# Shaping an antibody interface against FliT

The starting design was an antibody Fv seated across a helical surface of the bacterial flagellar protein FliT.

Target sequence: MAEHTAEAVLNLLKSWREAICTQVKALQEGNIETLEGFMQQSSKIQLHLQEIFKTSPRVLRDRQIAGLLRELHQDQGSIIEYLKGQTDELAREIATLRRNRTSLGGYKKKKDPSPRFMSKRT

Starting design: VH: EVKLVESGGGLVQPGGSLKLSCATSGFKFSTYDMYWVRQNSEKRLEWVAFISSGGRKTFYADIVKGRFTISRDNAKNTLYLQMSRLKSEDTAMYYCTRSDLPLYLFPGPIITFDDWGQGTLVTVSA VL: DIQMTQTTSSLSASLGDRVTISCRASQDIDKNLNWYQQKPDGTVKLLIFYTSVLESGVPSRFSGSGSGTDYSLTISNLEQEDIATYFCQQTYSRSLTFGGGTKLEIL

Here is the predicted structure of the unmutated complex.
Amino acid sequence: MAEHTAEAVLNLLKSWREAICTQVKALQEGNIETLEGFMQQSSKIQLHLQEIFKTSPRVLRDRQIAGLLRELHQDQGSIIEYLKGQTDELAREIATLRRNRTSLGGYKKKKDPSPRFMSKRT
Amino acid sequence: EVKLVESGGGLVQPGGSLKLSCATSGFKFSTYDMYWVRQNSEKRLEWVAFISSGGRKTFYADIVKGRFTISRDNAKNTLYLQMSRLKSEDTAMYYCTRSDLPLYLFPGPIITFDDWGQGTLVTVSA
Amino acid sequence: DIQMTQTTSSLSASLGDRVTISCRASQDIDKNLNWYQQKPDGTVKLLIFYTSVLESGVPSRFSGSGSGTDYSLTISNLEQEDIATYFCQQTYSRSLTFGGGTKLEIL
Repeated sequence: MAEHTAEAVLNLLKSWREAICTQVKALQEGNIETLEGFMQQSSKIQLHLQEIFKTSPRVLRDRQIAGLLRELHQDQGSIIEYLKGQTDELAREIATLRRNRTSLGGYKKKKDPSPRFMSKRT
Repeated sequence: EVKLVESGGGLVQPGGSLKLSCATSGFKFSTYDMYWVRQNSEKRLEWVAFISSGGRKTFYADIVKGRFTISRDNAKNTLYLQMSRLKSEDTAMYYCTRSDLPLYLFPGPIITFDDWGQGTLVTVSA
Repeated sequence: DIQMTQTTSSLSASLGDRVTISCRASQDIDKNLNWYQQKPDGTVKLLIFYTSVLESGVPSRFSGSGSGTDYSLTISNLEQEDIATYFCQQTYSRSLTFGGGTKLEIL
């Protein structure tokens, strides 16, 4: 019973990691639809994990599970924070353009520096 | 072996400032959420501040908000608490704690203060 | 903030006794409750999380129970090393409120 619960949690964590990797790739490619879809999938996985943890909280003491939870939570948070920064930068550019009364036609977002969310090791 | 060592406590006058440090070793500090908790002379425990593993999210107890700043240096494996405008009710033993579980993972957070340092004493007295 | 009440501030018992320490929340906390042990030298350790899950290395004579607003820690077959102060903590809200503590002494 406990072995099956831990295995089910590990499989969900693998799926969450894959969803995060796809989100990073979608960010790099500017694919907003894919990004939104896989962020929603990550939310569904988190809700499923929450139900398992409420009924089987001892699984949270599995060292592999706890470690993966911390990593994936940190990685997902990094994506969210990166998106907040991009939104703030765009808002500042629009404000600057309005002050200068310059027509900025068309250009909506400069190329993002190559982020290293998934390849960076700390 | 997980090790948390607080320092920087001492005697300070009301209105003064103090910066606490917590040197850590024996674990990958950059992947853990960290907390400050204090215990006053009446032995009451109070959570003080939270910082996420990447340092991007911070939360404070209402009674210290605006006066205390939690921070971390993941390259130095060190947690900090900058305290300003200190009051007599801030007199306490200050502990840093490590949590094995991330904040806000669940409906109602399953949060644990799994490892505690030995504490550093802050006394605010005229 | 959620208030956590441990009405018994001090408790005396004999070796081998079974003792129960109570903790009451000011609202339903949905089993989001931890127990901590603070030894006389000041060291603090987590005993139980989420009402009833024992931390690794905690003796099985410790158990936790409860739901809603009412929670308890039970120590069966009391030993000398159990001299400590015991704190409950709610983790339902960000205030992370502790109870006032129950000091256990052995006669």

Nothing was measured at the bench: all structures and changes in binding are a model's predictions. H: and L: mark the binder's heavy and light chains, and unprefixed residues belong to FliT. Numbering is sequential along each chain.

The long CDR-H3 loop laid H:L101 and H:I110 against L60, and H:P102 against H73. H:Y32 and the backbone of H:D100 hydrogen-bonded to R70. Salt bridges linked H:D114 and L:E55 to R61, and L:D30 to K54, while L:F49, L:Y50 and L:V53 gathered around P57.

## 1. H:Y32→Q, H:P102→L, H:T112→L

Computed binding went down sharply with these mutations. H:Y32 had held R70, H:P102 had rested on H73, and H:T112 had only grazed R61. The variant could not be placed reliably, so its contacts are unknown. Losing an aromatic ring and a loop-stiffening proline may both have mattered.

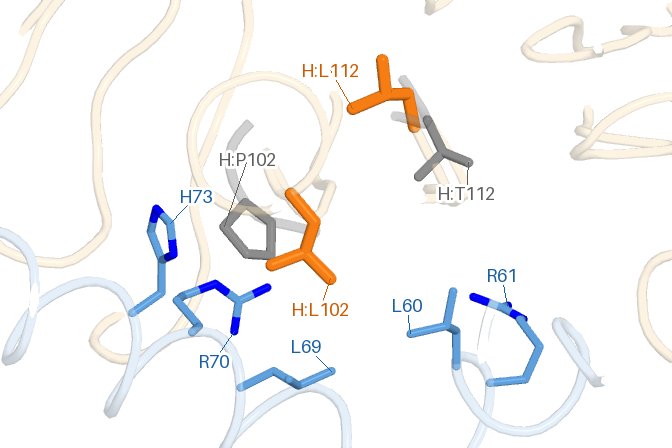
H:P102→L and H:T112→L near R61, R70 and H73, with old side chains gray, new ones orange and target residues blue. Throughout, dashed lines are the polar contacts of just the one model drawn; some don't hold up in repeat predictions, and the text doesn't count them.

## 2. H:Y32→Q, H:S53→L, H:D100→A

This variant also fell far below the start in computed binding. H:Y32 and the H:D100 backbone had engaged R70, while H:S53 had brushed Q74. No dependable pose emerged. H:Y32→Q is a suspect in both failures, but was not tested alone.

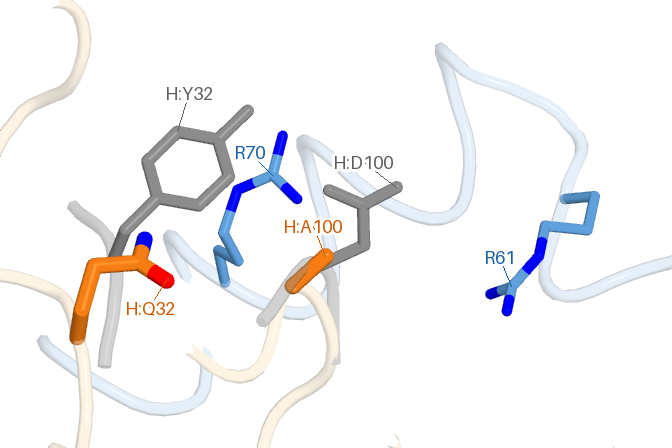
H:D100→A and H:Y32→Q beside R61 and R70.

## 3. H:G54→R, H:D114→E

With this pair, computed binding went up. In CDR-H2, glycine had scarcely reached Q74, whereas arginine lay against it. The longer glutamate kept the salt bridge to R61 and added packing there. Elsewhere, H:S53 gained a hydrogen bond to Q74, H:D100 a salt bridge to R70, and H:L105 contact with Q46. Extra reach at either site may have helped, and both mutations were carried forward.

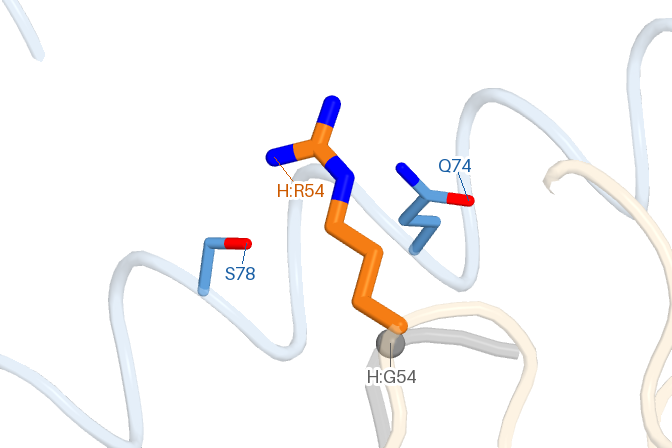
H:G54→R with Q74 and S78.

## 4. H:D33→Y, H:S53→T, L:F49→S

Against the new best design so far, computed binding dropped steeply. H:Y33 reached R70 and hydrogen-bonded to H73, where aspartate had made no steady contact, and H:T53 kept the bond to Q74. However, serine gave up the framework phenylalanine's contacts with P57 and R61, and neighbouring L:Y50 left K54. Those losses probably outweighed the gains.

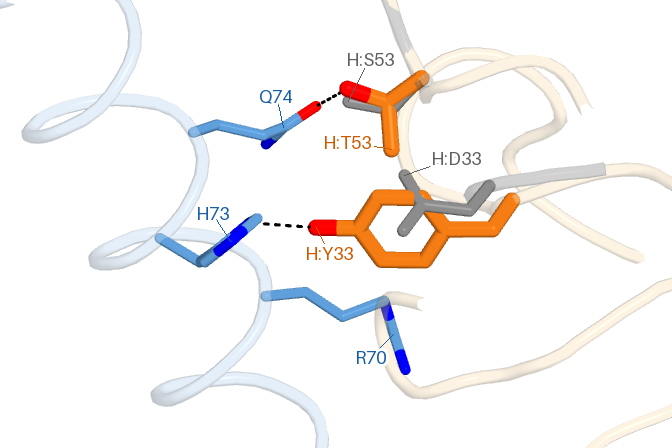
H:D33→Y and H:S53→T facing R70, H73 and Q74.

## 5. H:S53→G, H:R54→P, L:N32→Y

These mutations sent computed binding up. In CDR-L1, asparagine had lacked a steady partner, but tyrosine hydrogen-bonded to Q50 and leaned on K54. H:P54 preserved contact with Q74, although H:G53 surrendered its hydrogen bond there. The tyrosine offers a plausible explanation, but glycine and proline may also have favored a useful CDR-H2 turn. This variant became the best design so far.

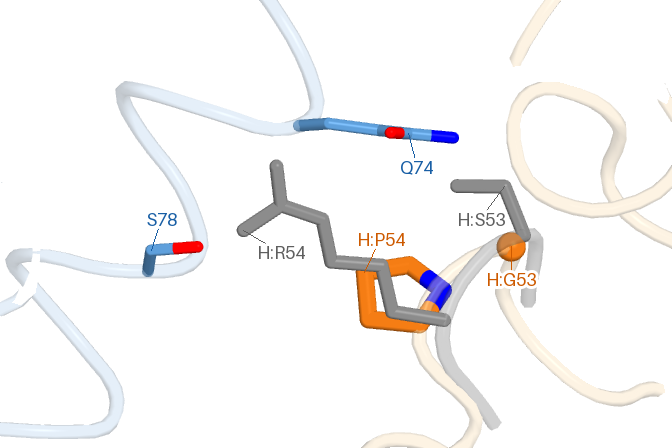
H:R54→P and H:S53→G near Q74 and S78.

## 6. H:F106→Q, L:F49→D

Computed binding went far down, and no reliable pose was found. H:F106 had contacted Q46, and L:F49 had covered P57 and R61. An acid near R61 might look attractive, but aspartate, like serine earlier, probably could not replace the ring's broad nonpolar surface.

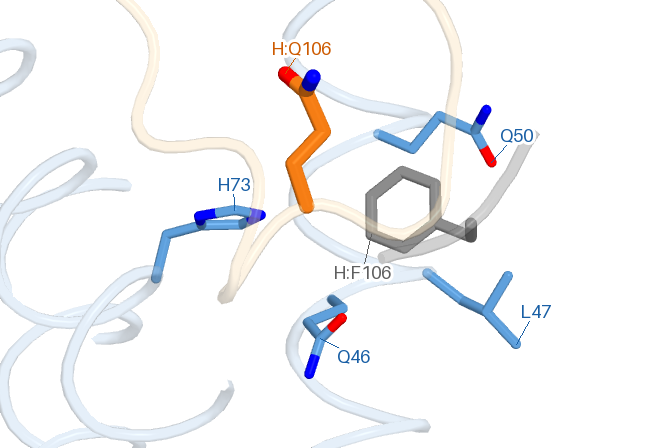
H:F106→Q laid onto the earlier design's pose, with Q46, L47, Q50 and H73.

## 7. H:Y32→W, H:T112→E

The result was a large fall in computed binding. Tryptophan still lay against R70 but lacked tyrosine's hydrogen bond, while H:E112 exchanged a hydrogen bond to R61 for a salt bridge. H:D100 lost its backbone bond to R70, and H:P102 lost L69 and R70. The bulkier ring may have unsettled CDR-H3.

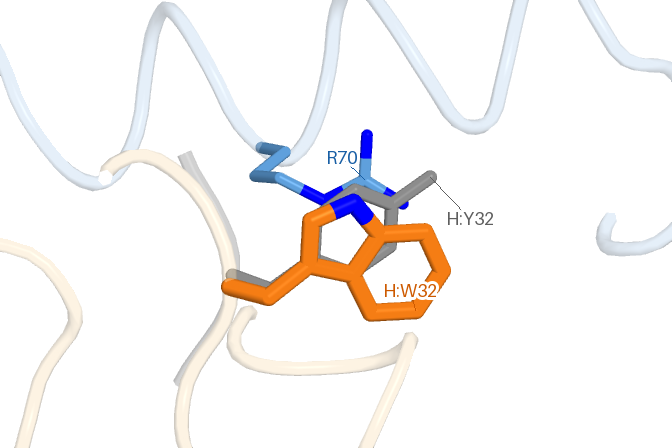
H:Y32→W next to R70.

## 8. H:T112→E, L:D30→W

Here too, computed binding went down heavily. The original residues had hydrogen-bonded to R61 and paired with K54, respectively, and the new arrangement was too uncertain to read. Tryptophan removed K54's charge partner, and glutamate may have crowded the acids already around R61.

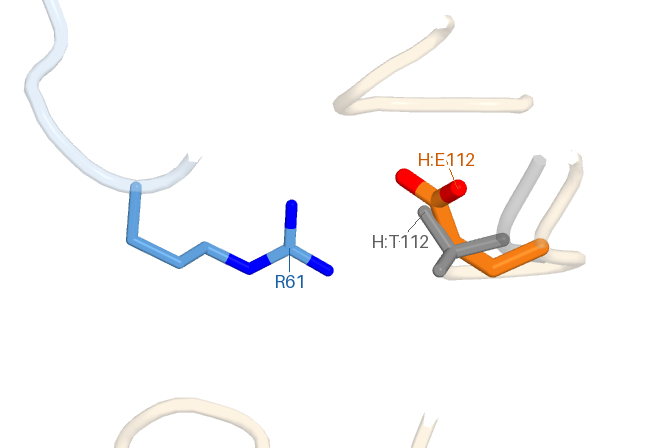
H:T112→E beside R61, overlaid on the earlier design's pose.

## 9. H:D100→F, H:G108→A

This CDR-H3 pair lowered computed binding greatly. Phenylalanine reached L60, R61 and A66 and kept the backbone bond to R70, but forfeited the salt bridge. Alanine, like glycine, only skimmed Q50. Other loop contacts shifted, and H:L103 lost its backbone bond to H73. Added nonpolar contact apparently did not repay the lost polar interactions.

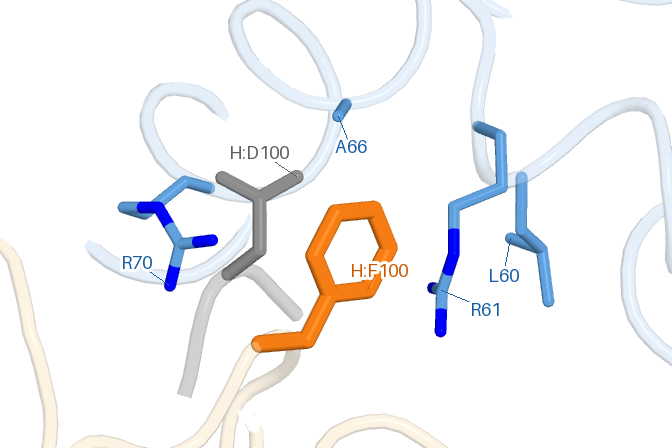
H:D100→F among L60, R61, A66 and R70.

## 10. H:Y104→F, H:L105→I

Computed binding stayed about level, and the mutations were not kept. H:F104 retained F53 and L69 and spread to W16, Q46, L49, Q50 and H73. H:I105 kept Q46 but traded H73, Q76 and I80 for L47 and Q50. The loop tip seems to tolerate different hydrophobic arrangements without benefiting from this one.

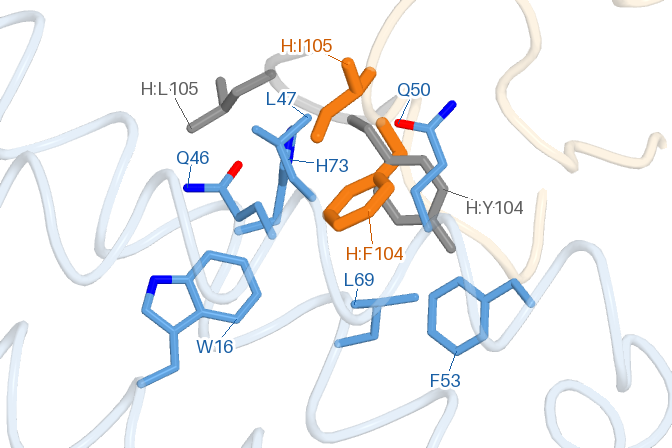
H:Y104→F and H:L105→I with W16, Q46, L47, Q50, F53, L69 and H73.

## 11. H:Y104→N, L:Y32→F

Together these brought computed binding down. The small, polar asparagine abandoned F53 and L69 and hardly reached H73. L:F32 stayed against K54 but had no hydroxyl to bond with Q50. Either loss could explain the decline, though comparison with variant 10 suggests that the ring of H:Y104 mattered more than its hydroxyl.

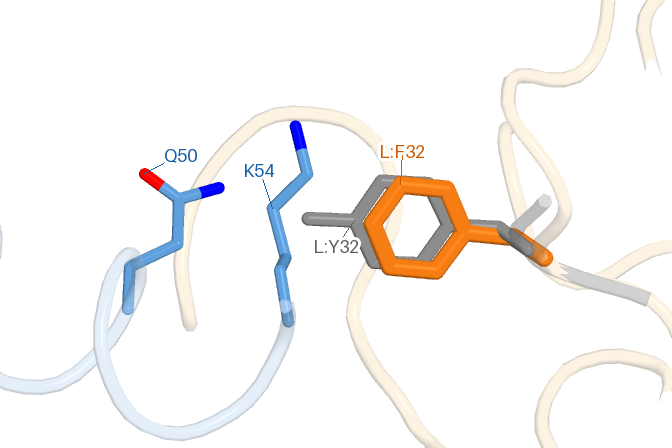
L:Y32→F near Q50 and K54.

## 12. H:D100→L, H:F106→K, L:S52→D

Computed binding declined in this variant. Leucine kept the backbone bond to R70 without the salt bridge, as phenylalanine had. H:K106 exchanged contact with Q46 for a backbone bond to Q50, and L:D52 just brushed R58 where serine had no steady contact. The result again suggests that R70 prefers an acidic partner.

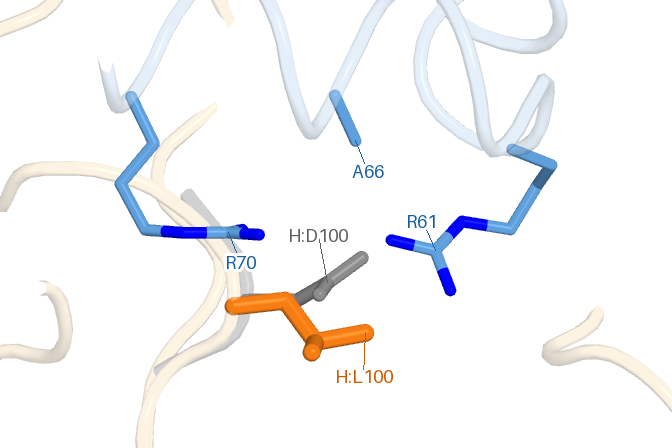
H:D100→L with R61, A66 and R70.

## 13. H:I110→L, H:E114→T, L:D30→Q

A steep drop in computed binding followed, with no trustworthy placement. H:I110 had nestled against F53 and L60, while the acids had bridged to R61 and K54. Neutralizing both seems a likelier cause than the conservative leucine substitution, although their effects were not separated.

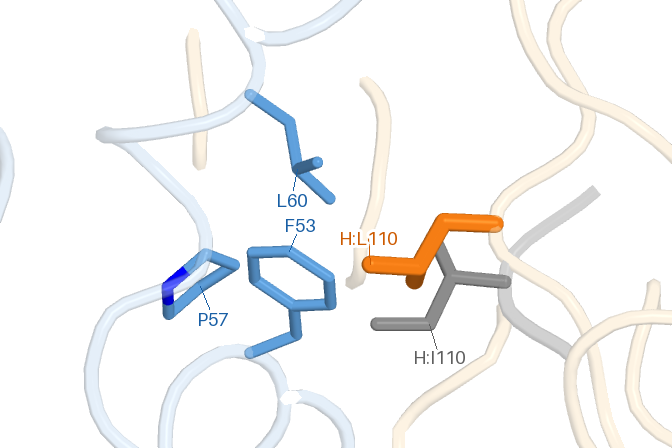
H:I110→L beside F53, P57 and L60.

## 14. H:L101→R, L:D30→Y

These mutations drove computed binding far down. H:L101 had rested on L60, and L:D30 had paired with K54. The new contacts could not be established, but adding a positive charge and removing a negative one would be expected to suit this basic surface poorly.

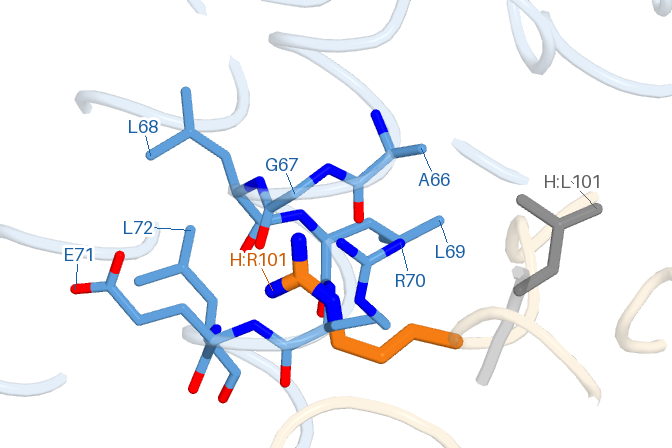
H:L101→R laid onto the earlier design's pose, alongside target residues A66 through L72.

## 15. H:F106→Y, L:Y50→I

Computed binding went down by a wide margin. H:F106 had met Q46, and L:Y50 had lain across K54 and P57. Branched isoleucine may be a poor substitute for a flat ring, but without a credible pose the contacts cannot settle the cause.

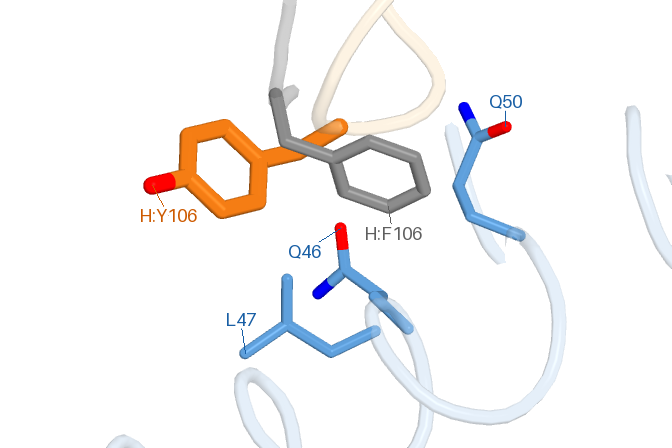
H:F106→Y near Q46, L47 and Q50.

## 16. H:T31→S, L:E55→K

With these changes, computed binding plunged, and the binder's position became uncertain. H:T31 had bonded to Q74 through its backbone, which serine could in principle also do. L:E55 had formed a salt bridge with R61, so repulsion from the new lysine is the more likely explanation.

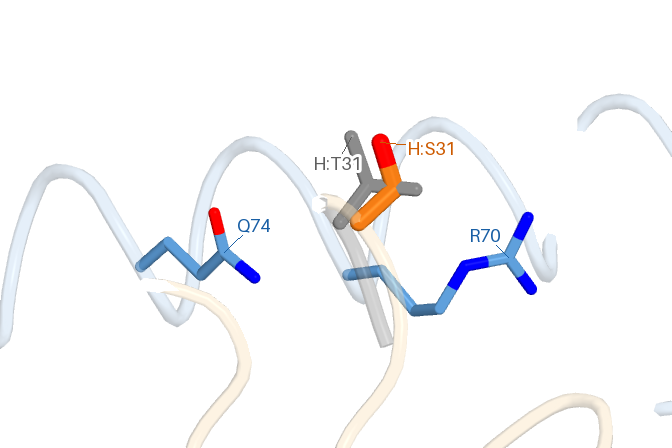
H:T31→S overlaid on the earlier design's pose, with R70 and Q74.

## 17. H:Y32→F, L:D30→E, L:Y50→R

This combination moved computed binding down. H:F32 stayed against R70 but lost the hydrogen bond. L:E30 lost the K54 salt bridge despite keeping its charge. L:R50 retained K54 and P57 and added a bond to the K54 backbone, yet L:Y32 lost both Q50 and K54. Geometry around that lysine appears to matter along with charge.

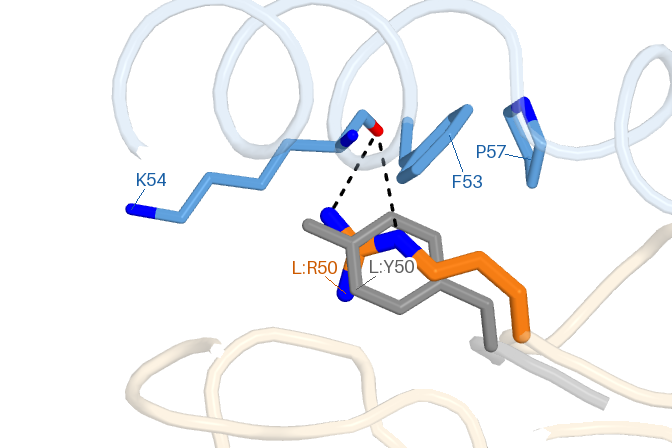
L:Y50→R with F53, K54 and P57.

## The resulting design and what FliT wants

Variant 5 was the best overall, carrying H:S53→G, H:G54→P, H:D114→E and L:N32→Y relative to the start. Its computed binding was higher than the starting design's, and its interface was predicted with moderate confidence.

Final design: VH: EVKLVESGGGLVQPGGSLKLSCATSGFKFSTYDMYWVRQNSEKRLEWVAFISGPGRKTFYADIVKGRFTISRDNAKNTLYLQMSRLKSEDTAMYYCTRSDLPLYLFPGPIITFEDWGQGTLVTVSA VL: DIQMTQTTSSLSASLGDRVTISCRASQDIDKYLNWYQQKPDGTVKLLIFYTSVLESGVPSRFSGSGSGTDYSLTISNLEQEDIATYFCQQTYSRSLTFGGGTKLEIL

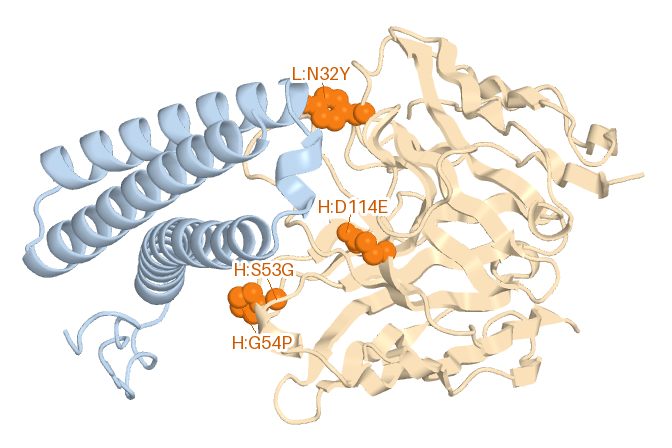
The final complex, with FliT pale blue, the binder pale orange and side chains that differ from the start as orange spheres.

Because mutations came in groups, preferences at single positions remain inferences. The predictions favor acids facing FliT's basic residues: H:D100 at R70, H:E114 and L:E55 at R61, and the short L:D30 at K54. They also favor aromatic rings beside those pairs, with L:F49 and L:Y50 over P57, and tyrosines at H:32 and L:32 that hydrogen-bond to R70 and Q50.

In CDR-H3, the modelled interface rests on hydrophobic side chains at H:101, H:102, H:104, H:105 and H:110, covering F53, L60, L69 and I80, with some freedom at H:104 and H:105. A compact glycine and proline pair in CDR-H2 fits beside Q74.

The predictions argue against neutralizing or reversing the paired acids, removing the rings over P57, replacing H:Y32, or adding another acid at H:112. They favor extending the interface while preserving these anchors, since new contacts gained at their expense went with lower computed binding.